Side-chain changes in a minibinder against arsenate reductase

The target was a bacterial thioredoxin-coupled arsenate reductase of the LMWP family.

Target sequence: MNQNKKQQTIVFVCTENACRSQMAEAFAKILKNSGIEVYSAGSKPTGKINQQTILSMKALNYDMGKHSSSGMDALPEITFDWLVTMGCGEQCPSIQAKYRVVWNIPDPKNMDPADFDWVRDLIQENVTHLIKAIQNNSTDT

Starting binder sequence: NREVRRLMFEVSRLYHEAMEKYGAEKQQDKLQEIEREFKEALESGSLEILRKFVEDFREYVNQ

This is the structural model for those sequences.
Amino acid sequence: MNQNKKQQTIVFVCTENACRSQMAEAFAKILKNSGIEVYSAGSKPTGKINQQTILSMKALNYDMGKHSSSGMDALPEITFDWLVTMGCGEQCPSIQAKYRVVWNIPDPKNMDPADFDWVRDLIQENVTHLIKAIQNNSTDT
Amino acid sequence: NREVRRLMFEVSRLYHEAMEKYGAEKQQDKLQEIEREFKEALESGSLEILRKFVEDFREYVNQ
């Protein structure tokens, strides 16, 4: 029985759920252990992942094919352990969370590919630190 | 701007160090205040203001 393993939940939110929160979700899925569940959403979703997001992540051998752009209403109605927002305002009051984190990451939507990749790398840095911090807390039990 | 980009990566590292040192639970309000100040520094368009913010944040983390 696996009842002793604490499940941690993270949701990444940006405006469109097409660039920043999609890349954050992808990196978190790459780095997480089985004790972490990862979600993403948009405050004003387009319903489509940005093509440069797909290309930029494919260059790192990650297939965005299972990801989708969706709104906050598609999220489970739970209290998340971590809410991370990027460019959609500092608060998402409809999402309940223990810890609220704001990352000041520029919107890469209209950037050329090199600058888009720089934003991707900045997101990877932030997600790497967050996942490490969460997994360190998990080991305290 | 290359220096702005370098400073943004440094802020990411400092944020992680603060979370580890002070704990997210105990310092949630302080970390949110720091992110608000960071946003203001970025929006100022001034590299000098951004450098000052990063220096102050570095000192907070290292105290």

All structures and outcomes here were predicted by computer, and none was checked by experiment.

The first candidate put lysine in place of Arg13 and isoleucine in place of Met19 on the binder's first helix, and proline in place of Ala24 on its second. With these changes, it was predicted to bind better. Lys13 rested against the target's His129, which arginine had only grazed. Ile19 kept the contact with target Trp82 and added a backbone hydrogen bond to Asn137, while Pro24 reached target Tyr99 as well as Trp82. The binder's His16 and Glu20 gained hydrogen bonds to target Trp103 and Asn136, respectively, though its Gln28 lost one to the backbone of target Arg100. A closer fit against the aromatic rings may have helped, but no single change could be credited. This became the parent, the design on which further changes were made.

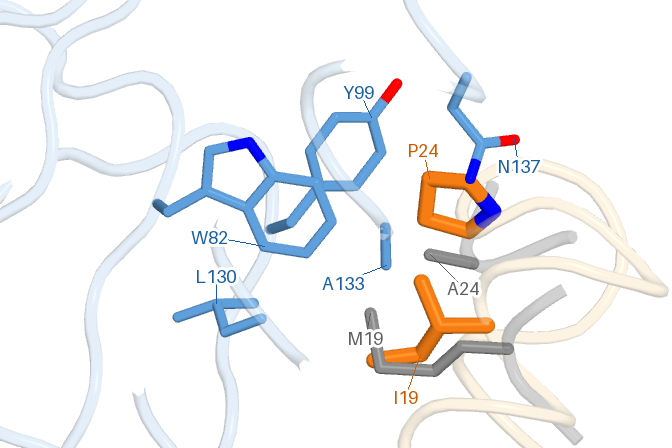
Isoleucine in place of Met19 and proline in place of Ala24 near target Trp82 and Tyr99, with old side chains gray, new ones orange and target residues blue. Only one of the repeated predictions is pictured each time, with dashes for its possible hydrogen bonds; some don't hold up in repeat predictions, and the text doesn't count them.

Alanine in place of Ser12, on the first helix, appeared to boost predicted binding. Serine had hydrogen bonded to the target's Asn126; alanine simply sat against it, and the binder's Met8 gained contact with target Leu122. Alanine favors helices and is easier to bury than a hydroxyl-bearing serine, which may have outweighed the lost bond. The change was carried forward.

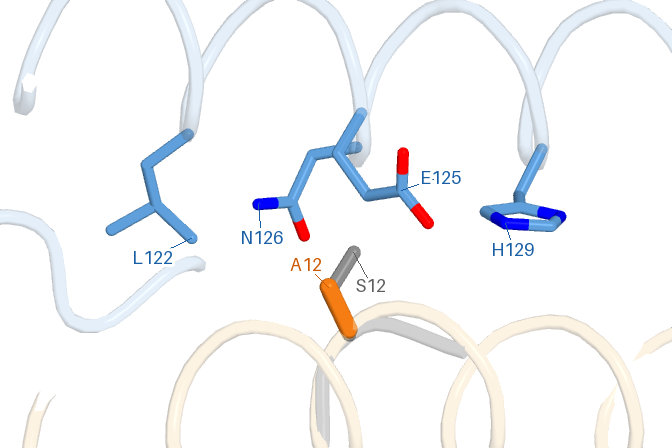
Alanine in place of Ser12, with target Leu122, Glu125, Asn126 and His129.

Next came glutamine in place of Met8, methionine in place of Ile19 and glutamine in place of Glu35. Relative to the parent, computed affinity was lowered. Gln35, on the second helix, made hydrogen bonds to target Val102 and Asn104, but Gln8 lost target Leu122, and the binder's Glu20 let go of target Asn136. The new bonds apparently did not cover the losses, and the parent stayed.

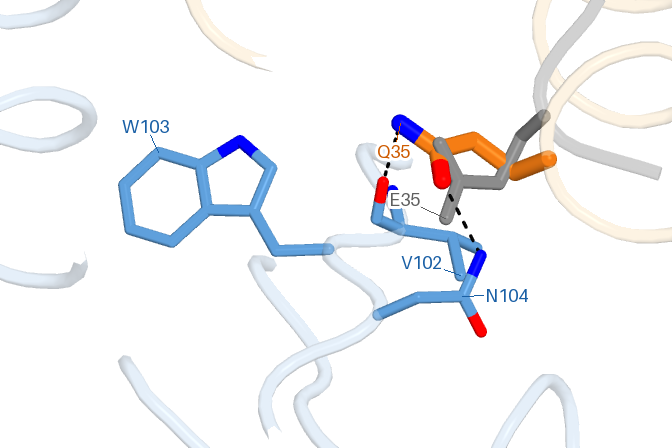
Glutamine in place of Glu35, with target Val102, Trp103 and Asn104.

Applied together, valine in place of Arg5, valine in place of Glu25 and phenylalanine in place of Lys39 were predicted to be highly detrimental to binding. In the parent, Arg5 formed a salt bridge with target Asp115, Glu25 lay against target Tyr99, and Lys39 only brushed target Asn104. The candidate could not be placed reliably on the target, so the missing salt bridge was only a suspect.

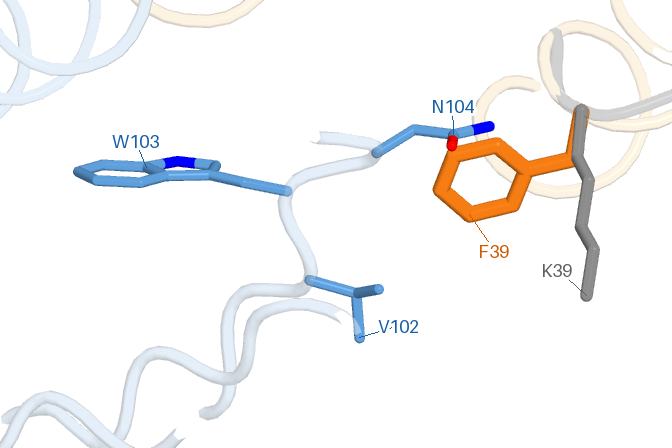
Phenylalanine in place of Lys39, overlaid on the parent's pose near target Val102, Trp103 and Asn104.

With glutamine in place of Met8 alone, the binder was expected to bind far worse. Methionine had touched both Trp118 and Leu122 of the target, whereas glutamine kept only Trp118. The two side chains are similar in length, suggesting that a polar amide suited this greasy patch poorly. The contacts did not explain why the earlier trio containing this change had suffered less.

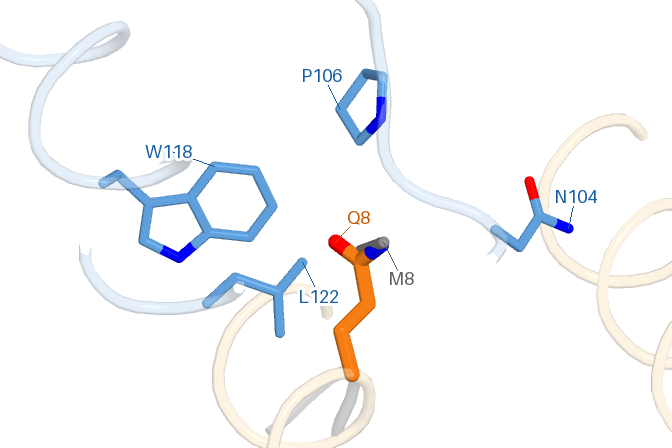
Glutamine in place of Met8, with target Pro106, Trp118 and Leu122.

Methionine in place of Ile19, threonine in place of Pro24 and valine in place of Glu35 appeared to compromise predicted binding severely. The first two positions had shared the target's Trp82, and the third had met its Val102 and Asn104. No dependable arrangement of the complex emerged, and the blame could not be divided.

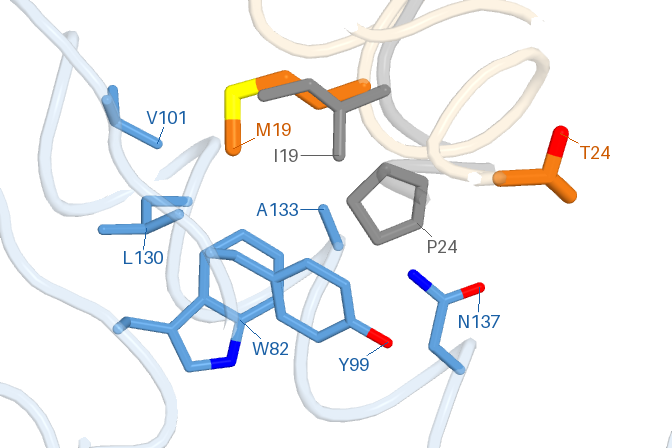
Methionine in place of Ile19 and threonine in place of Pro24, overlaid on the parent's pose near target Trp82 and Tyr99.

Another candidate carried only threonine in place of Arg5, near the start of the first helix. Its modelled affinity fell far below the parent's. Arginine had paired with target Asp115 while leaning on Trp118. The new binding position was uncertain, but a short, uncharged threonine cannot form that salt bridge and would probably cover less of the ring.

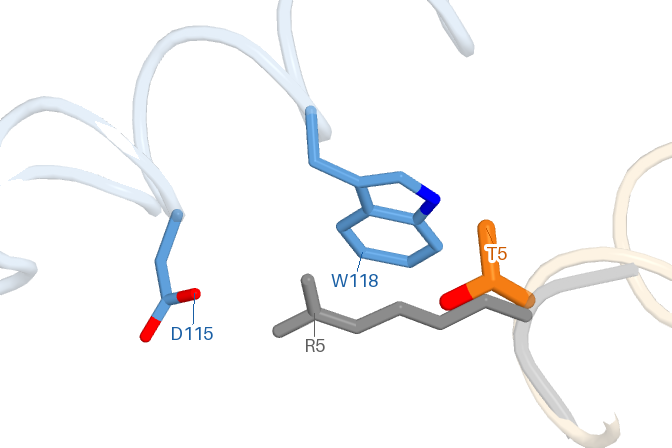
Threonine in place of Arg5, overlaid on the parent's pose near target Asp115 and Trp118.

On the first helix, leucine in place of Lys13, isoleucine in place of Tyr15 and tryptophan in place of Ile19 were predicted to be very harmful to binding. Leu13 scarcely reached target His129, and Ile15 lost the tyrosine's contact with target Val101. Trp19 touched target Trp82 and Val101, but the binder's His16 lost its hold on target Trp103 and Asn126. The bulky tryptophan may have displaced the helix, though it was never tested alone.

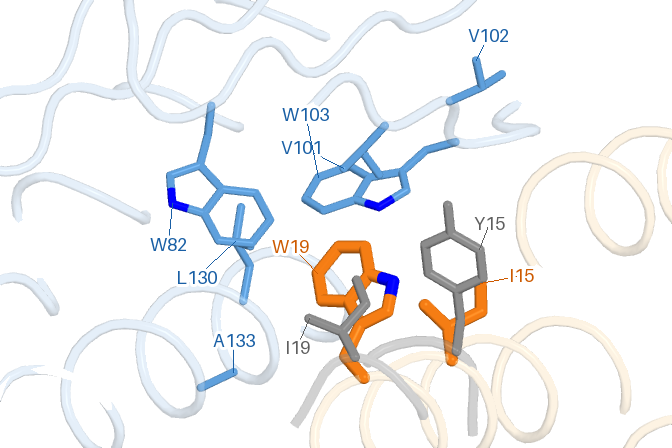
Tryptophan in place of Ile19 and isoleucine in place of Tyr15, with target Trp82, Val101 and Trp103.

Given tyrosine in place of Phe9, glutamate in place of Pro24 and histidine in place of Glu25, the binder was expected to bind much less well. Phe9 had nestled among the target's Trp118, Asp121, Leu122 and Glu125, while the other two had met its Tyr99. Both ends of the interface were thus altered at once, and the resulting complex was too uncertain to show which mattered.

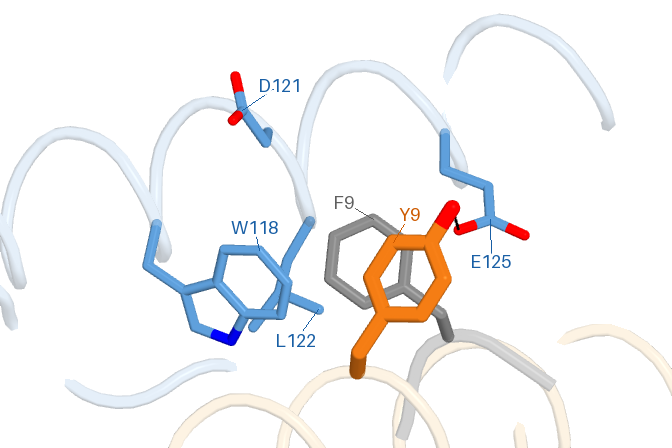
Tyrosine in place of Phe9, with target Trp118, Asp121, Leu122 and Glu125.

Methionine in place of Ile19, this time by itself, appeared to weaken predicted binding. It still touched target Trp82, but the binder's His16 lost its hydrogen bond to target Trp103 and its contact with Asn126, and binder Glu20 no longer lay against target Asn136. The stiffer, branched isoleucine perhaps kept these neighbors better seated, and it was retained.

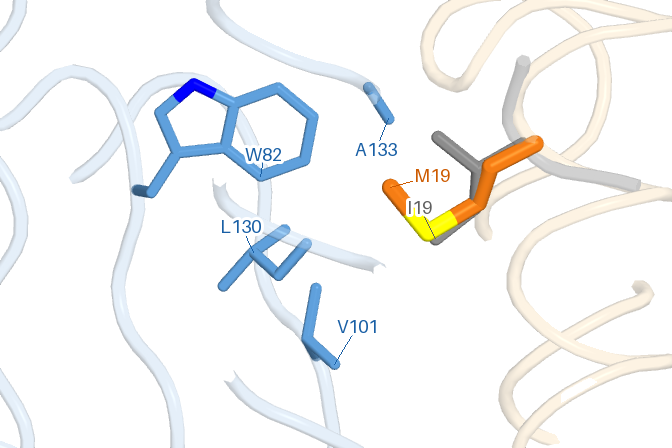
Methionine in place of Ile19, with target Trp82, Val101, Leu130 and Ala133.

Then came tyrosine in place of Lys13. Relative to the parent, computed affinity dropped sharply. Lysine had lain along the target's His129, with the target's acidic Glu125 nearby. A flexible, positive chain may have suited that spot better than a rigid ring, but there was no trustworthy structure to confirm it.

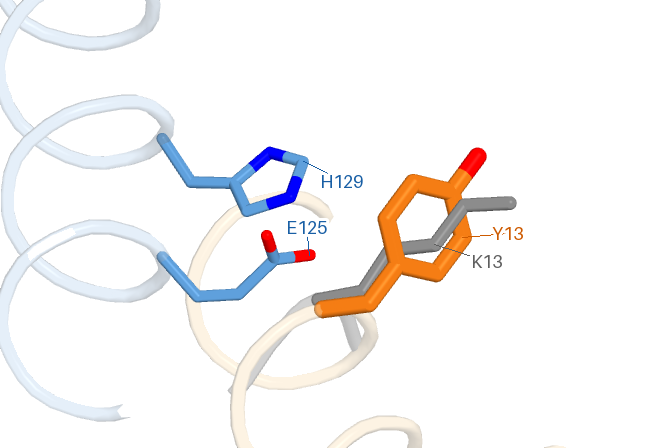
Tyrosine in place of Lys13, overlaid on the parent's pose near target Glu125 and His129.

Applied to the parent, tyrosine in place of Ile19, aspartate in place of Pro24 and threonine in place of Glu35 were predicted to be strongly detrimental to binding. Where this candidate sat was unresolved. Extra bulk and a charge beside target Trp82 could have spoiled the nonpolar fit there, or threonine could have fallen short of target Val102.

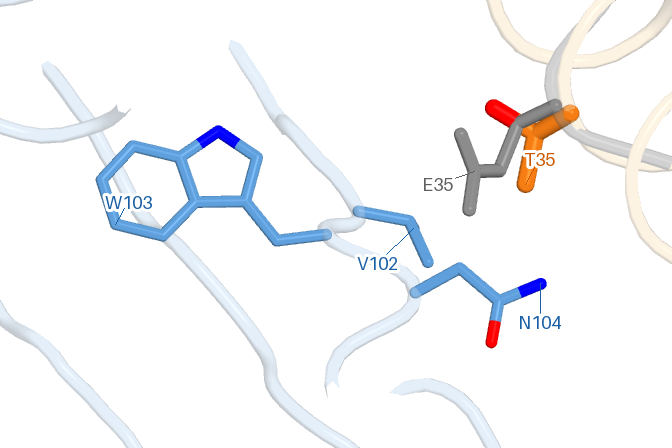
Threonine in place of Glu35, overlaid on the parent's pose near target Val102, Trp103 and Asn104.

With tryptophan in place of Phe9, the binder was predicted to bind far worse. The larger ring touched the same target residues, yet farther along the helix the binder's Glu20 lost its hydrogen bond and contact with target Asn136. The added bulk may have tilted the helix, though the contacts hardly explained so large a loss.

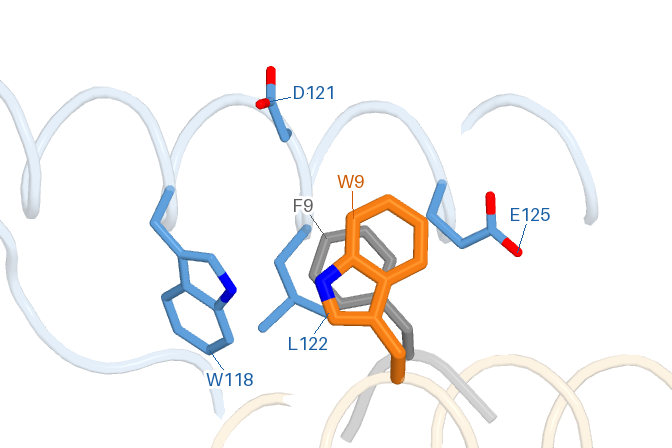
Tryptophan in place of Phe9, with target Trp118, Asp121, Leu122 and Glu125.

Threonine in place of Tyr15, methionine in place of Glu35 and glutamate in place of Phe38 appeared to strengthen predicted binding. Thr15 gave up the contact with target Val101. On the second helix, Met35 lay against target Val102 and made a backbone hydrogen bond to Asn104, while Glu38 hydrogen bonded to that same asparagine, which phenylalanine had merely touched. Matching nonpolar with nonpolar and polar with polar was a plausible reason, although no change was isolated. All three passed into the new parent.

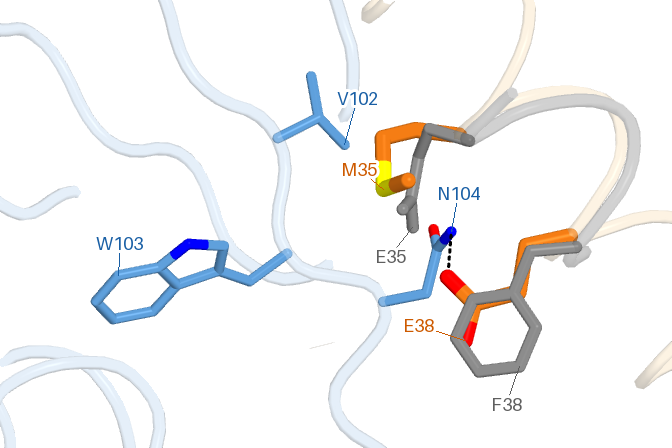
Methionine in place of Glu35 and glutamate in place of Phe38, with target Val102, Trp103 and Asn104.

The next candidate had lysine in place of Glu48, on the third helix. Its computed affinity was about the same as the parent's. Neither side chain made lasting contact with the target, which probably explained why reversing the charge mattered so little. The change was not kept.

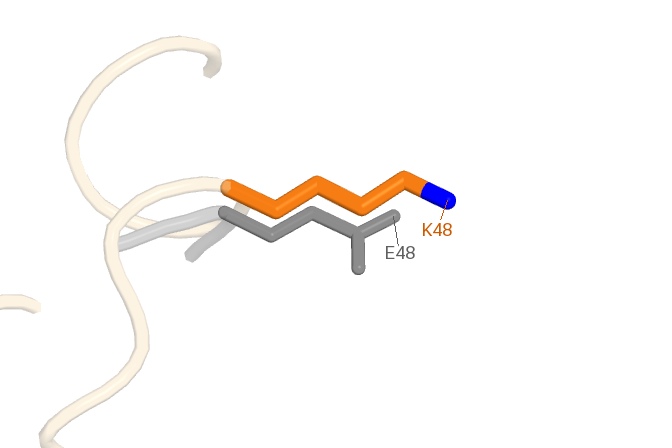
Lysine in place of Glu48, with no target residue close enough to draw.

Arginine in place of Phe9 was predicted to be roughly neutral for binding. It traded the ring's broad contact for a salt bridge with target Glu125, and the binder's Met8 slipped off target Leu122. The charge pair may have repaid the lost nonpolar contact. The parent kept its phenylalanine.

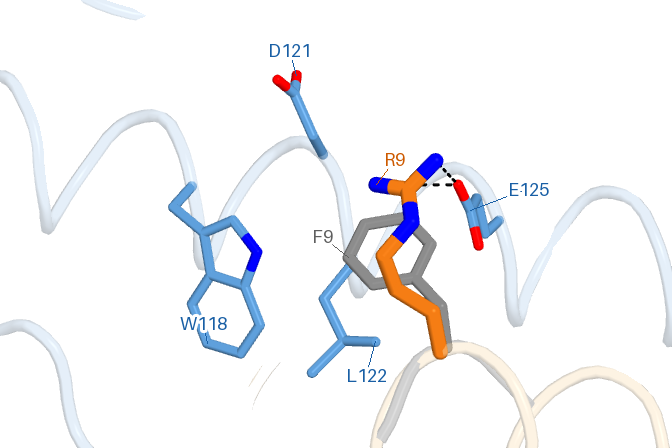
Arginine in place of Phe9, with target Trp118, Asp121, Leu122 and Glu125.

The best design therefore carried Ala12, Lys13, Thr15, Ile19, Pro24, Met35 and Glu38. It was predicted to bind far better than the starting binder, with a confidently modelled interface.

Final binder sequence: NREVRRLMFEVAKLTHEAIEKYGPEKQQDKLQEIMREEKEALESGSLEILRKFVEDFREYVNQ

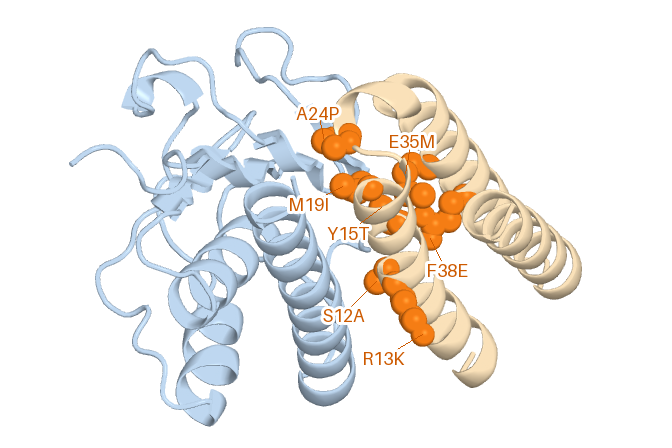
The whole final complex, with the target pale blue, the binder pale orange and side chains that differ from the start as orange spheres.

Along the binder's first helix, the predictions favored arginine at position 5 for target Asp115 and Trp118, and nonpolar methionine at 8 for target Trp118 and Leu122. Position 9 accepted either phenylalanine or an arginine paired with target Glu125. A small alanine at 12 suited target Asn126, a flexible lysine at 13 suited target His129, and a branched isoleucine at 19 suited target Trp82. The binder's His16 and Glu20 were never varied, but their hydrogen bonds to target Trp103 and Asn136 each disappeared in some of the poorer candidates.

On the second helix, where the evidence came only from combined changes, the predictions favored proline at 24 against target Trp82 and Tyr99, methionine at 35 against target Val102, and a hydrogen-bonding glutamate at 38 for target Asn104. They argued against a short, neutral residue at binder position 5, a polar amide at 8, tryptophan at 9, tyrosine at 13 and, less strongly, methionine at 19.